# Minibinder variants against an archaeal HTH arsR-type domain-containing protein

The target was an HTH arsR-type domain-containing protein from Archaea.

Target sequence: MTEKSENAKVIEHLFNPEISVILSELEHGPKASSNLAQSLGISEQEIRERLGLLIQTGYVYASKIPLEYSVDTEKIAKLMENDENYKGVVDGLTELDSYLN

Starting binder sequence: SLKKAMRELIDVVIDRVENGVKSELAKIFLLSVLFDMGKNAKKITEEQGSDEAEETVKKIIKILKENPDPSPEILVEIYNEYNKLKAAVKAAQ

A model of the two together, with the target as the first chain:
Amino acid sequence: MTEKSENAKVIEHLFNPEISVILSELEHGPKASSNLAQSLGISEQEIRERLGLLIQTGYVYASKIPLEYSVDTEKIAKLMENDENYKGVVDGLTELDSYLN
Amino acid sequence: SLKKAMRELIDVVIDRVENGVKSELAKIFLLSVLFDMGKNAKKITEEQGSDEAEETVKKIIKILKENPDPSPEILVEIYNEYNKLKAAVKAAQ
């Protein structure tokens, strides 16, 4: 997978509320898988599945004992600095605004 | 109306992302809700019980107005309200 293709997939995941809500729970540092599951009302397996691509690409880290997740916020910030990756999201919001008018 | 409420929600989220919210992860989440709502806009506006959908959207607006830099717990509350809006759209199963 090329870096450009990988970045596009990561952006798509970040702008999915099922995934981004998990990331927002990690804002203040690592959290145990069990605590995330309890907070969000979903299984730990579902959390692992939703975070899979982000772990594979290095945006989320998973520890093993105990199982905790954390976000590489600097890597996310650098991804968001690239306007090409962001353009699809902006275009989608423009389309929504147009539809509602 | 529901469409008017959805337009107000867009404006409030954009304002919070630009002026209130400090966390990049919180900004991404709020924008993701707008993006997802755009993908489902037709289903949402055509679903039965449009008064209920409008009330749900107004509640999200109220939460954001009361919480200009929402905590993770408040973001989960917004997420849960948005899921109620999506659940009213039955075609997705």

Every structure and every effect on binding described here came from computation, and none was measured in an experiment.

1. P72S replaced a proline in binder helix 4 that rested against target E25 and H28. Predicted binding was essentially unchanged, and the starting design remained the current lead. Serine stayed against E25 but no longer reached H28, which suggested that the contact with the histidine contributed little.

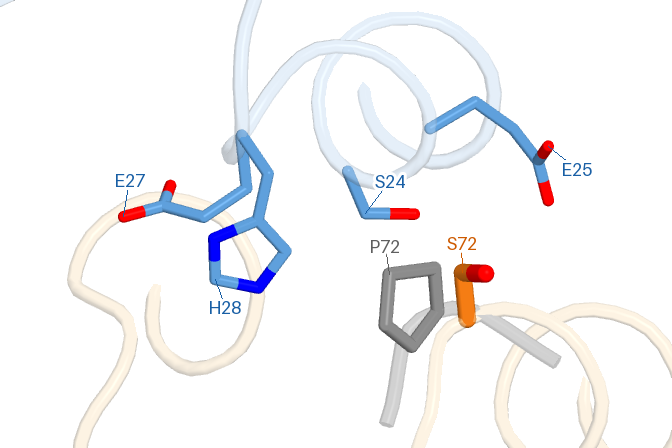
Binder P72S, with the old side chain in gray, the new one in orange, and target S24, E25, E27 and H28 in blue. These views use one predicted model apiece and draw its polar contacts as dashes; the text follows the consensus of the predictions, so the two can differ.

2. S32F changed a serine in binder helix 2 that lay against target F15, N16 and P17 and hydrogen-bonded to target S20. The result was a large predicted loss. The mutant could not be placed reliably on the target, so its contacts were unknown. Phenylalanine has no hydroxyl to offer S20, and its ring was probably too big for the space.

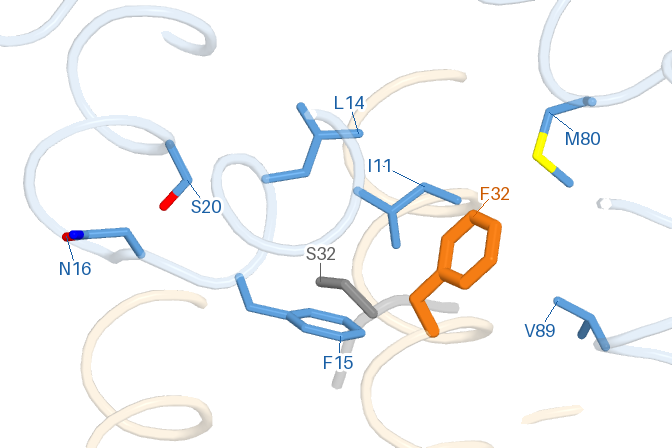
Binder S32F among target L14, F15, N16 and S20.

3. L25H altered a helix 2 leucine that touched target L23, E27 and V71. This mutant was a poorer predicted binder and was set aside. Histidine reached the same residues, so the contacts alone did not explain the loss. Its polar ring may have suited the aliphatic L23 and V71 less well than leucine did.

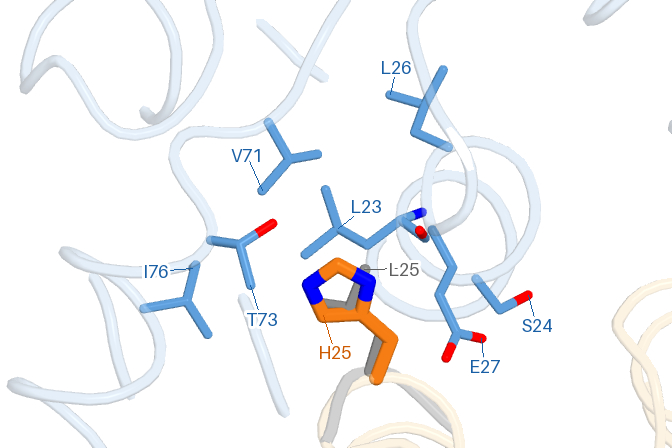
Binder L25H near target L23, E27, V71 and I76.

4. P72D exchanged the helix 4 proline beside target E25 and H28 for aspartate. The modelled interaction was about as strong as before, and the current lead stood. Aspartate put a negative charge close to E25 and lost H28, while binder V76 also drew away from E25. Any repulsion appeared cheap, perhaps because solvent screened it.

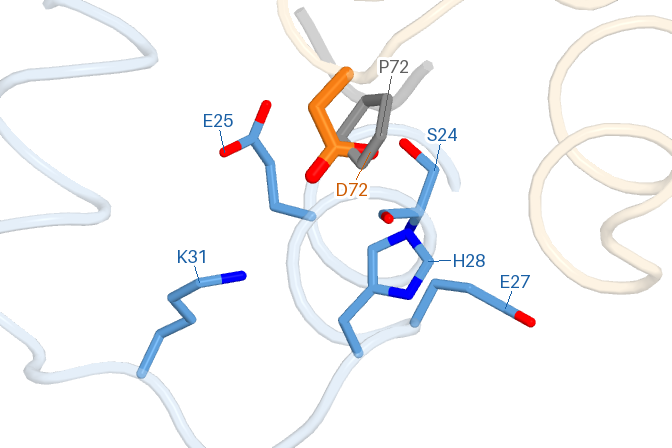
Binder P72D with target E25, E27, H28 and K31.

5. A41V enlarged a helix 2 alanine that sat against target Y99. The substitution was expected neither to help nor to hurt, and it was not kept. Valine touched target L96 as well as Y99, so there was room for a branched side chain, but the added hydrophobic contact was apparently too modest to matter.

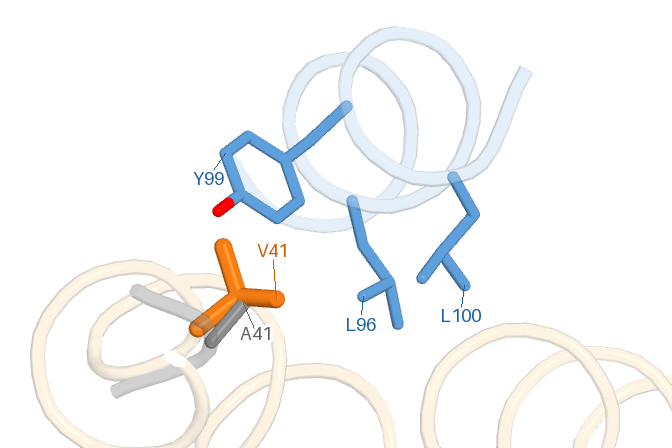
Binder A41V beside target L96, Y99 and L100.

6. L31M swapped a helix 2 leucine in contact with target F15 for methionine. Predicted binding stayed level with the current lead, which kept its leucine. Methionine also lay against F15, and a flexible hydrophobic chain of similar size presumably covered the aromatic ring about equally well.

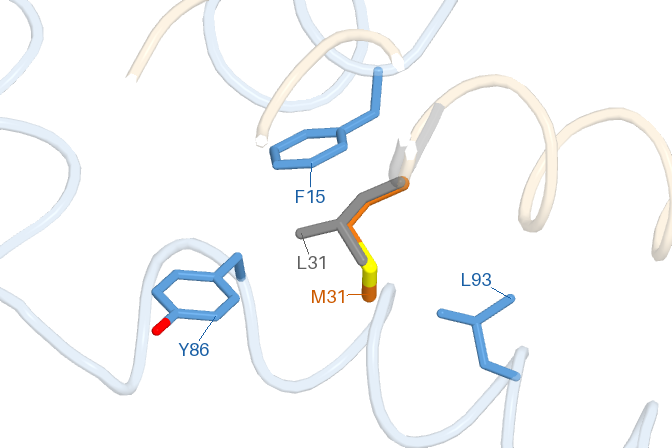
Binder L31M with target F15, Y86 and L93.

7. F29L replaced a helix 2 phenylalanine that covered target P17, S20 and V21. There was no clear predicted gain or loss, and phenylalanine stayed. Leucine held S20 and V21 but not P17. Elsewhere, binder Y79 lost its hydrogen bond to target E18, and binder S23 and P72 eased away from target E27 and E25, respectively. An aromatic ring did not seem essential here.

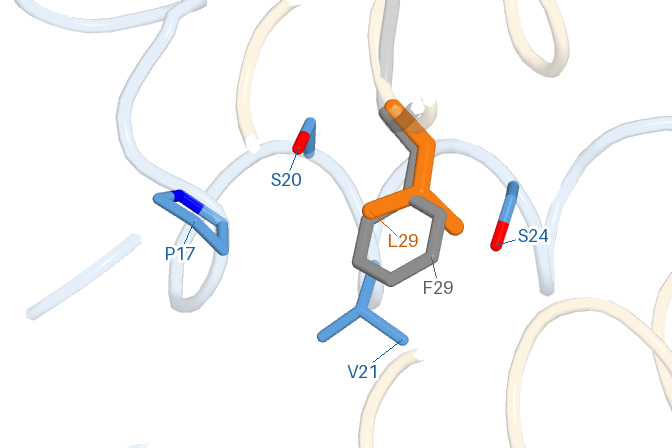
Binder F29L facing target P17, S20, V21 and S24.

8. F29S put a small polar residue in place of the same ring over target P17, S20 and V21. It was predicted to impair binding and was dropped. Serine touched only S20, and binder Y79 again lost its bond to target E18, although binder P72 and V76 gained contact with target S24 and V21, respectively. Since the leucine mutant had tolerated losing that bond, the likelier cause was the missing hydrophobic bulk at position 29.

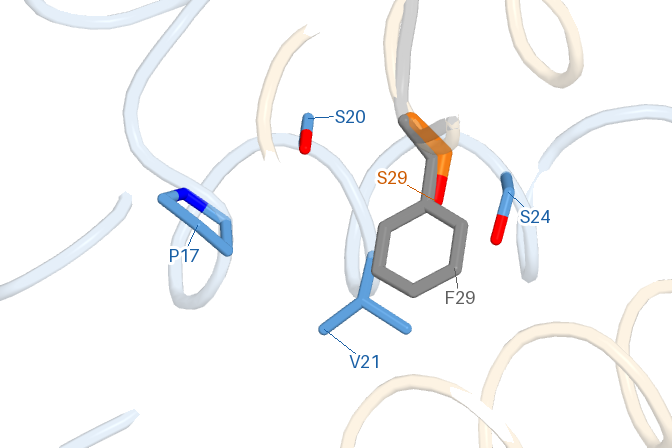
Binder F29S facing target P17, S20, V21 and S24.

9. R7L changed a helix 1 arginine that leaned on target L100 and hydrogen-bonded to target N101. The predicted effect was neutral, leaving the current lead in place. Leucine touched both residues without forming the hydrogen bond, which implied that neither that bond nor the positive charge was indispensable.

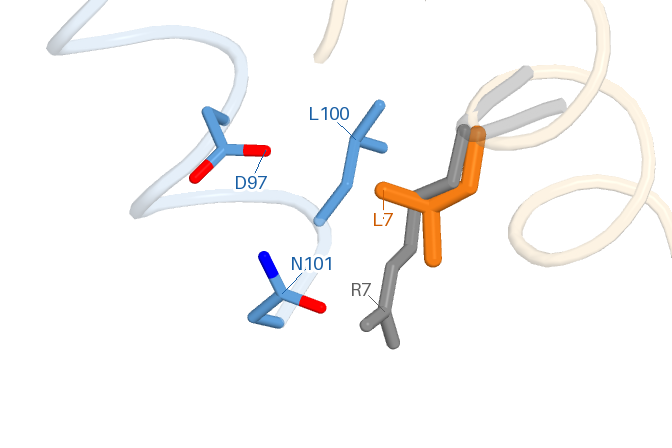
Binder R7L near target D97, L100 and N101.

10. R7S shortened the same arginine, the partner of target L100 and N101, to serine. Modelled binding hardly moved, and arginine was retained. Serine gave up both partners and hydrogen-bonded to target D97. The new bond may have compensated, or this position may simply have contributed little.

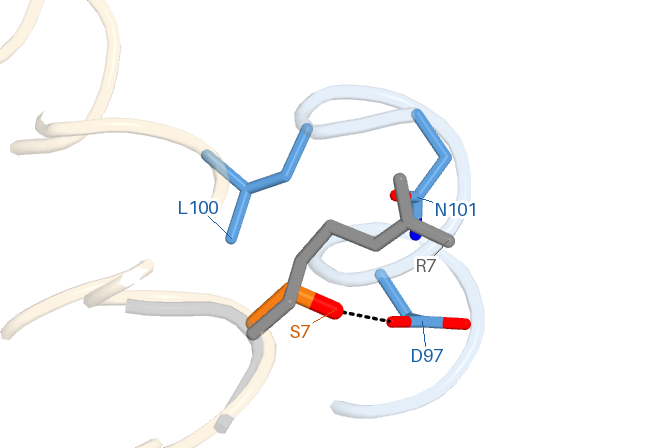
Binder R7S near target D97, L100 and N101.

11. D36H replaced a helix 2 aspartate that rested on target P17. The modelled interaction got weaker, so the substitution was discarded. Histidine kept P17 and hydrogen-bonded to the backbone of target F15, and binder Y82 also reached P17. However, binder P72 and V76 both lost target E25. The larger side chain may have shifted the binder, adding local contacts at the expense of others along helix 4.

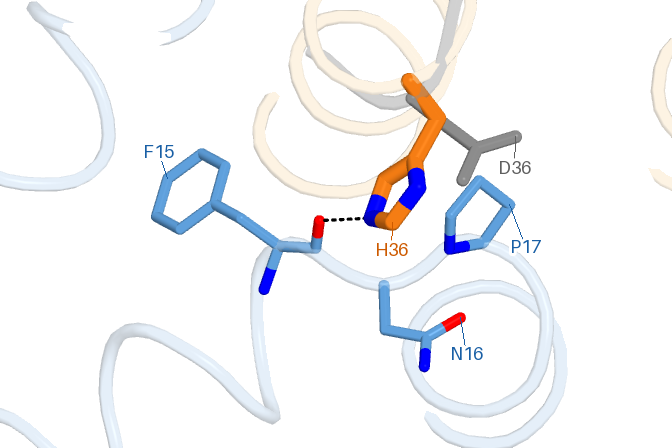
Binder D36H with target F15, N16 and P17.

12. Y79N altered a helix 4 tyrosine that lay across target P17, E18 and V21 and hydrogen-bonded to target E18 and R50. Predicted binding was comparable to that of the current lead, which was retained. Asparagine touched only V21, and binder I28 and V76 lost target M80 and E25, respectively. Neighbours may have made up the difference, as binder Y82 met P17 and binder N83 hydrogen-bonded to E18.

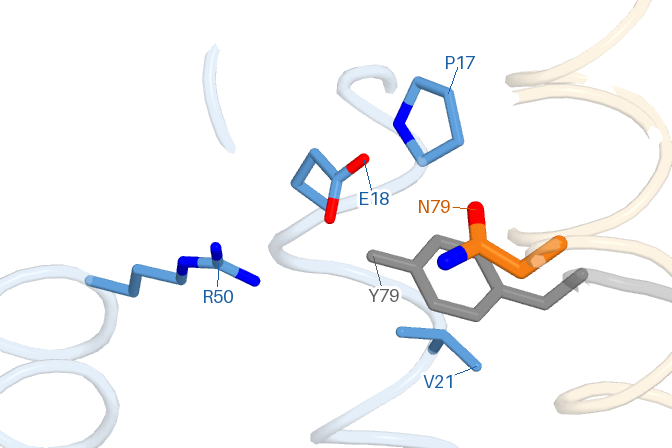
Binder Y79N with target P17, E18, V21 and R50.

13. E73D shortened a helix 4 glutamate that only grazed target E25. It made no appreciable difference to predicted binding and was not adopted. Aspartate sat near the like-charged E25, but the binder's charge was unchanged and, as with P72D, this region seemed tolerant of an acid.

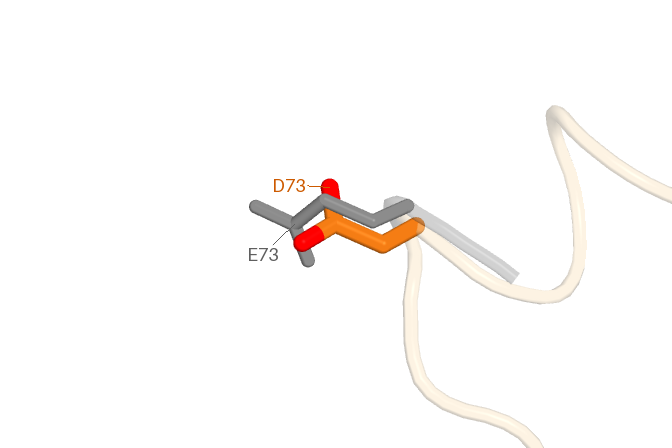
Binder E73D, with no target residue near enough to be drawn.

14. F35K put lysine in place of a helix 2 phenylalanine that contacted target V89 and G92. This was a predicted gain, and the mutant became the current lead. Lysine lay along target G88 and V89, and binder L31 gained target Y86 and V89, while binder I28 lost target M80 and binder Y79 lost target P17. The lysine formed no salt bridge, so the benefit may have come from a slimmer, flexible chain letting helix 2 settle differently.

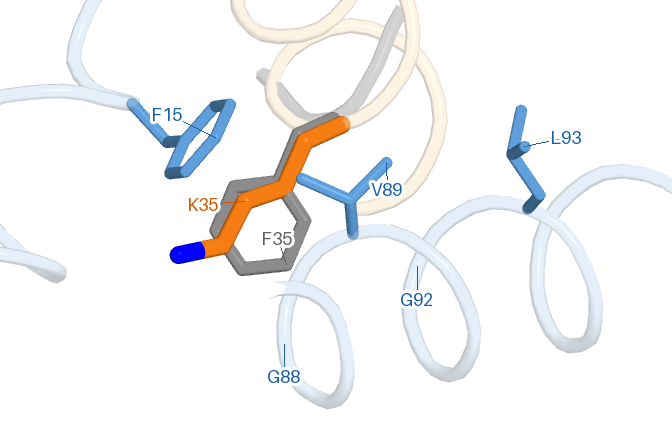
Binder F35K beside target G88, V89, G92 and L93.

15. L25W enlarged the helix 2 leucine that, in the current lead, touched target L23 and E27. The mutant was a far poorer predicted binder and was rejected. Tryptophan kept those partners and added target S24, V71 and I76. Binder V33 and Y79 reached target P17, while binder P72 lost target H28. The contacts did not account for so large a loss, but together with L25H it suggested that this site accepted an aliphatic chain more readily than a rigid ring.

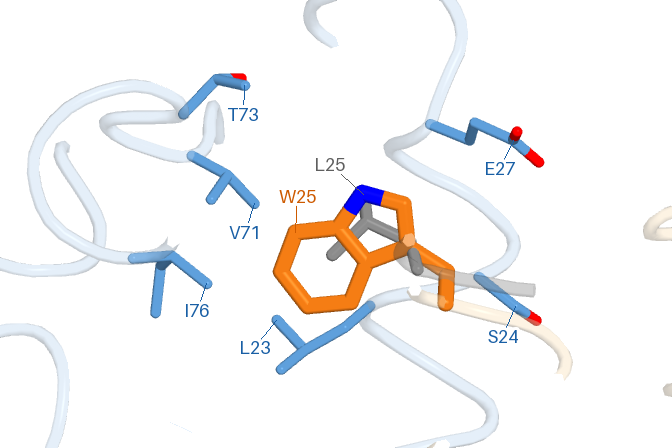
Binder L25W among target L23, S24, E27, V71 and I76.

16. S23G removed the side chain of a serine, in the binder loop before helix 2, that hydrogen-bonded to target E27. It was predicted to improve binding and joined F35K in the current lead. Glycine itself hardly met E27, but the backbone of binder E24, L25 and A26 now hydrogen-bonded to it, while binder F29 lost target P17. The first turn of a helix has free amide groups well suited to a carboxylate, and glycine probably gave E27 the access it needed to cap that turn.

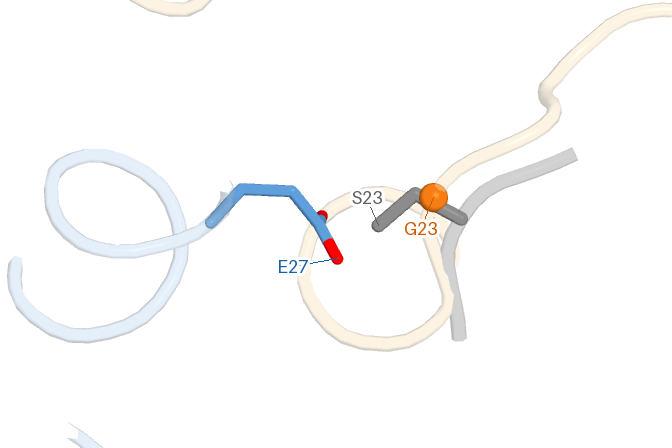
Binder S23G next to target E27.

17. L85F changed a helix 4 leucine that had no persistent contact with the target. The modelled interaction got stronger, and the substitution was carried forward with F35K and S23G. Phenylalanine made no lasting target contact either. Elsewhere, binder K42 gained a salt bridge with target E95 and contact with target L96, and binder V33 met target P17. Binder L31 lost target F15 and Y86, and binder K35 lost target G88. The effect was presumably indirect, perhaps through altered packing among the binder's helices.

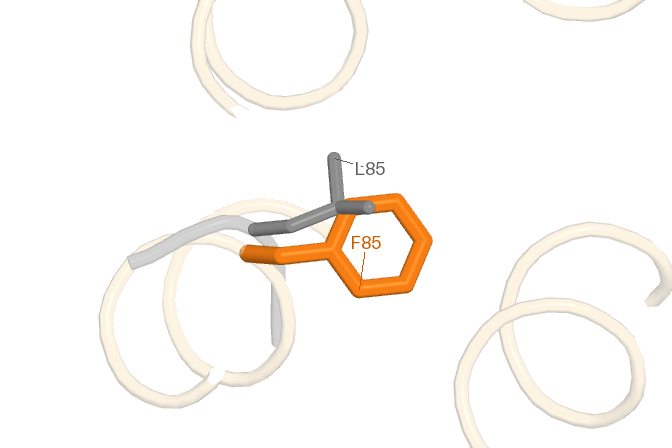
Binder L85F, with no target residue near enough to be drawn.

18. K35T replaced the helix 2 lysine, which by then touched only target V89. Predicted binding was about the same, and the current lead kept lysine. Threonine contacted target V89 and L93, while binder K42 lost target L96. This supported the inference that the earlier gain at position 35 owed more to removing phenylalanine than to adding a charge.

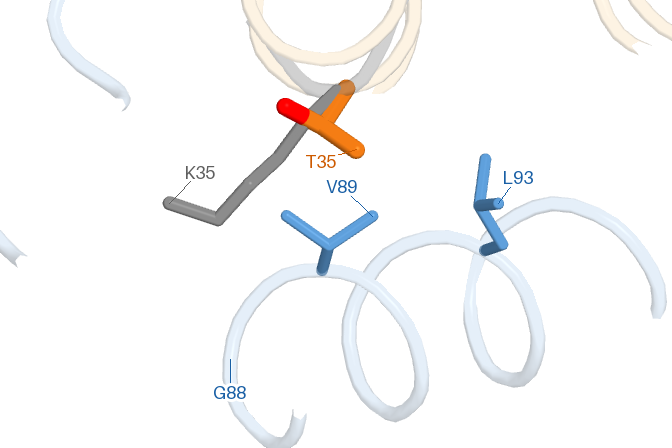
Binder K35T beside target G88, V89 and L93.

The best design overall carried S23G, F35K and L85F. It was a far better predicted binder than the starting design, and its interface was modelled with confidence.

Final binder sequence: SLKKAMRELIDVVIDRVENGVKGELAKIFLLSVLKDMGKNAKKITEEQGSDEAEETVKKIIKILKENPDPSPEILVEIYNEYNKFKAAVKAAQ

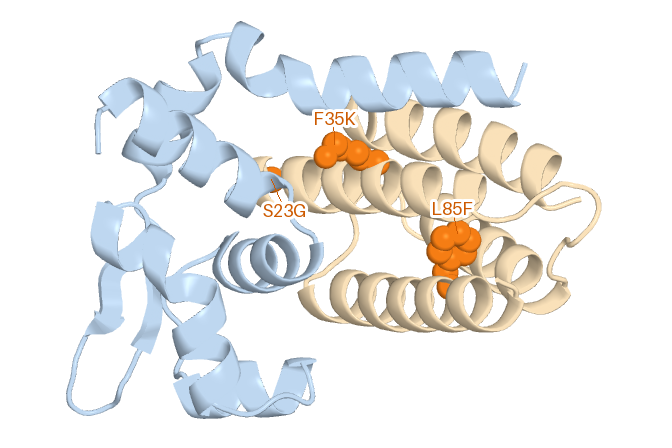
The whole final complex, with the target in pale blue, the binder in pale orange and the substituted positions 23, 35 and 85 as orange spheres.

The predictions favored an interface centred on binder helix 2. At its start, glycine at 23 went with backbone hydrogen bonding to target E27, and leucine at 25 suited target L23 and V71. Position 29 called for a sizeable hydrophobic residue, either phenylalanine or leucine, over target V21. Serine at 32 supplied a small hydrogen-bonding partner for target S20, aspartate was preferred to histidine at 36 beside target P17, and lysine or threonine served at 35 against target V89. Binder I28 on target L14 and F15, binder L34 on target L93 and the salt bridge from binder K42 to target E95 also lined this face, though none was varied.

The flanking helices were more permissive where tested. In helix 1, binder K3, M6, R7 and I10 covered target L96, Y99 and L100. In helix 4, binder Y79 and K86 offered polar partners to target E18, and phenylalanine was favored at 85 despite lying outside the direct interface. The substitutions tried at binder positions 7, 72, 73 and 79 made little predicted difference, as did those at 31 and 41 in helix 2. The predictions argued most strongly against bulky aromatic residues at 25 and 32, and also against histidine at 25 or 36 and a small polar residue at 29.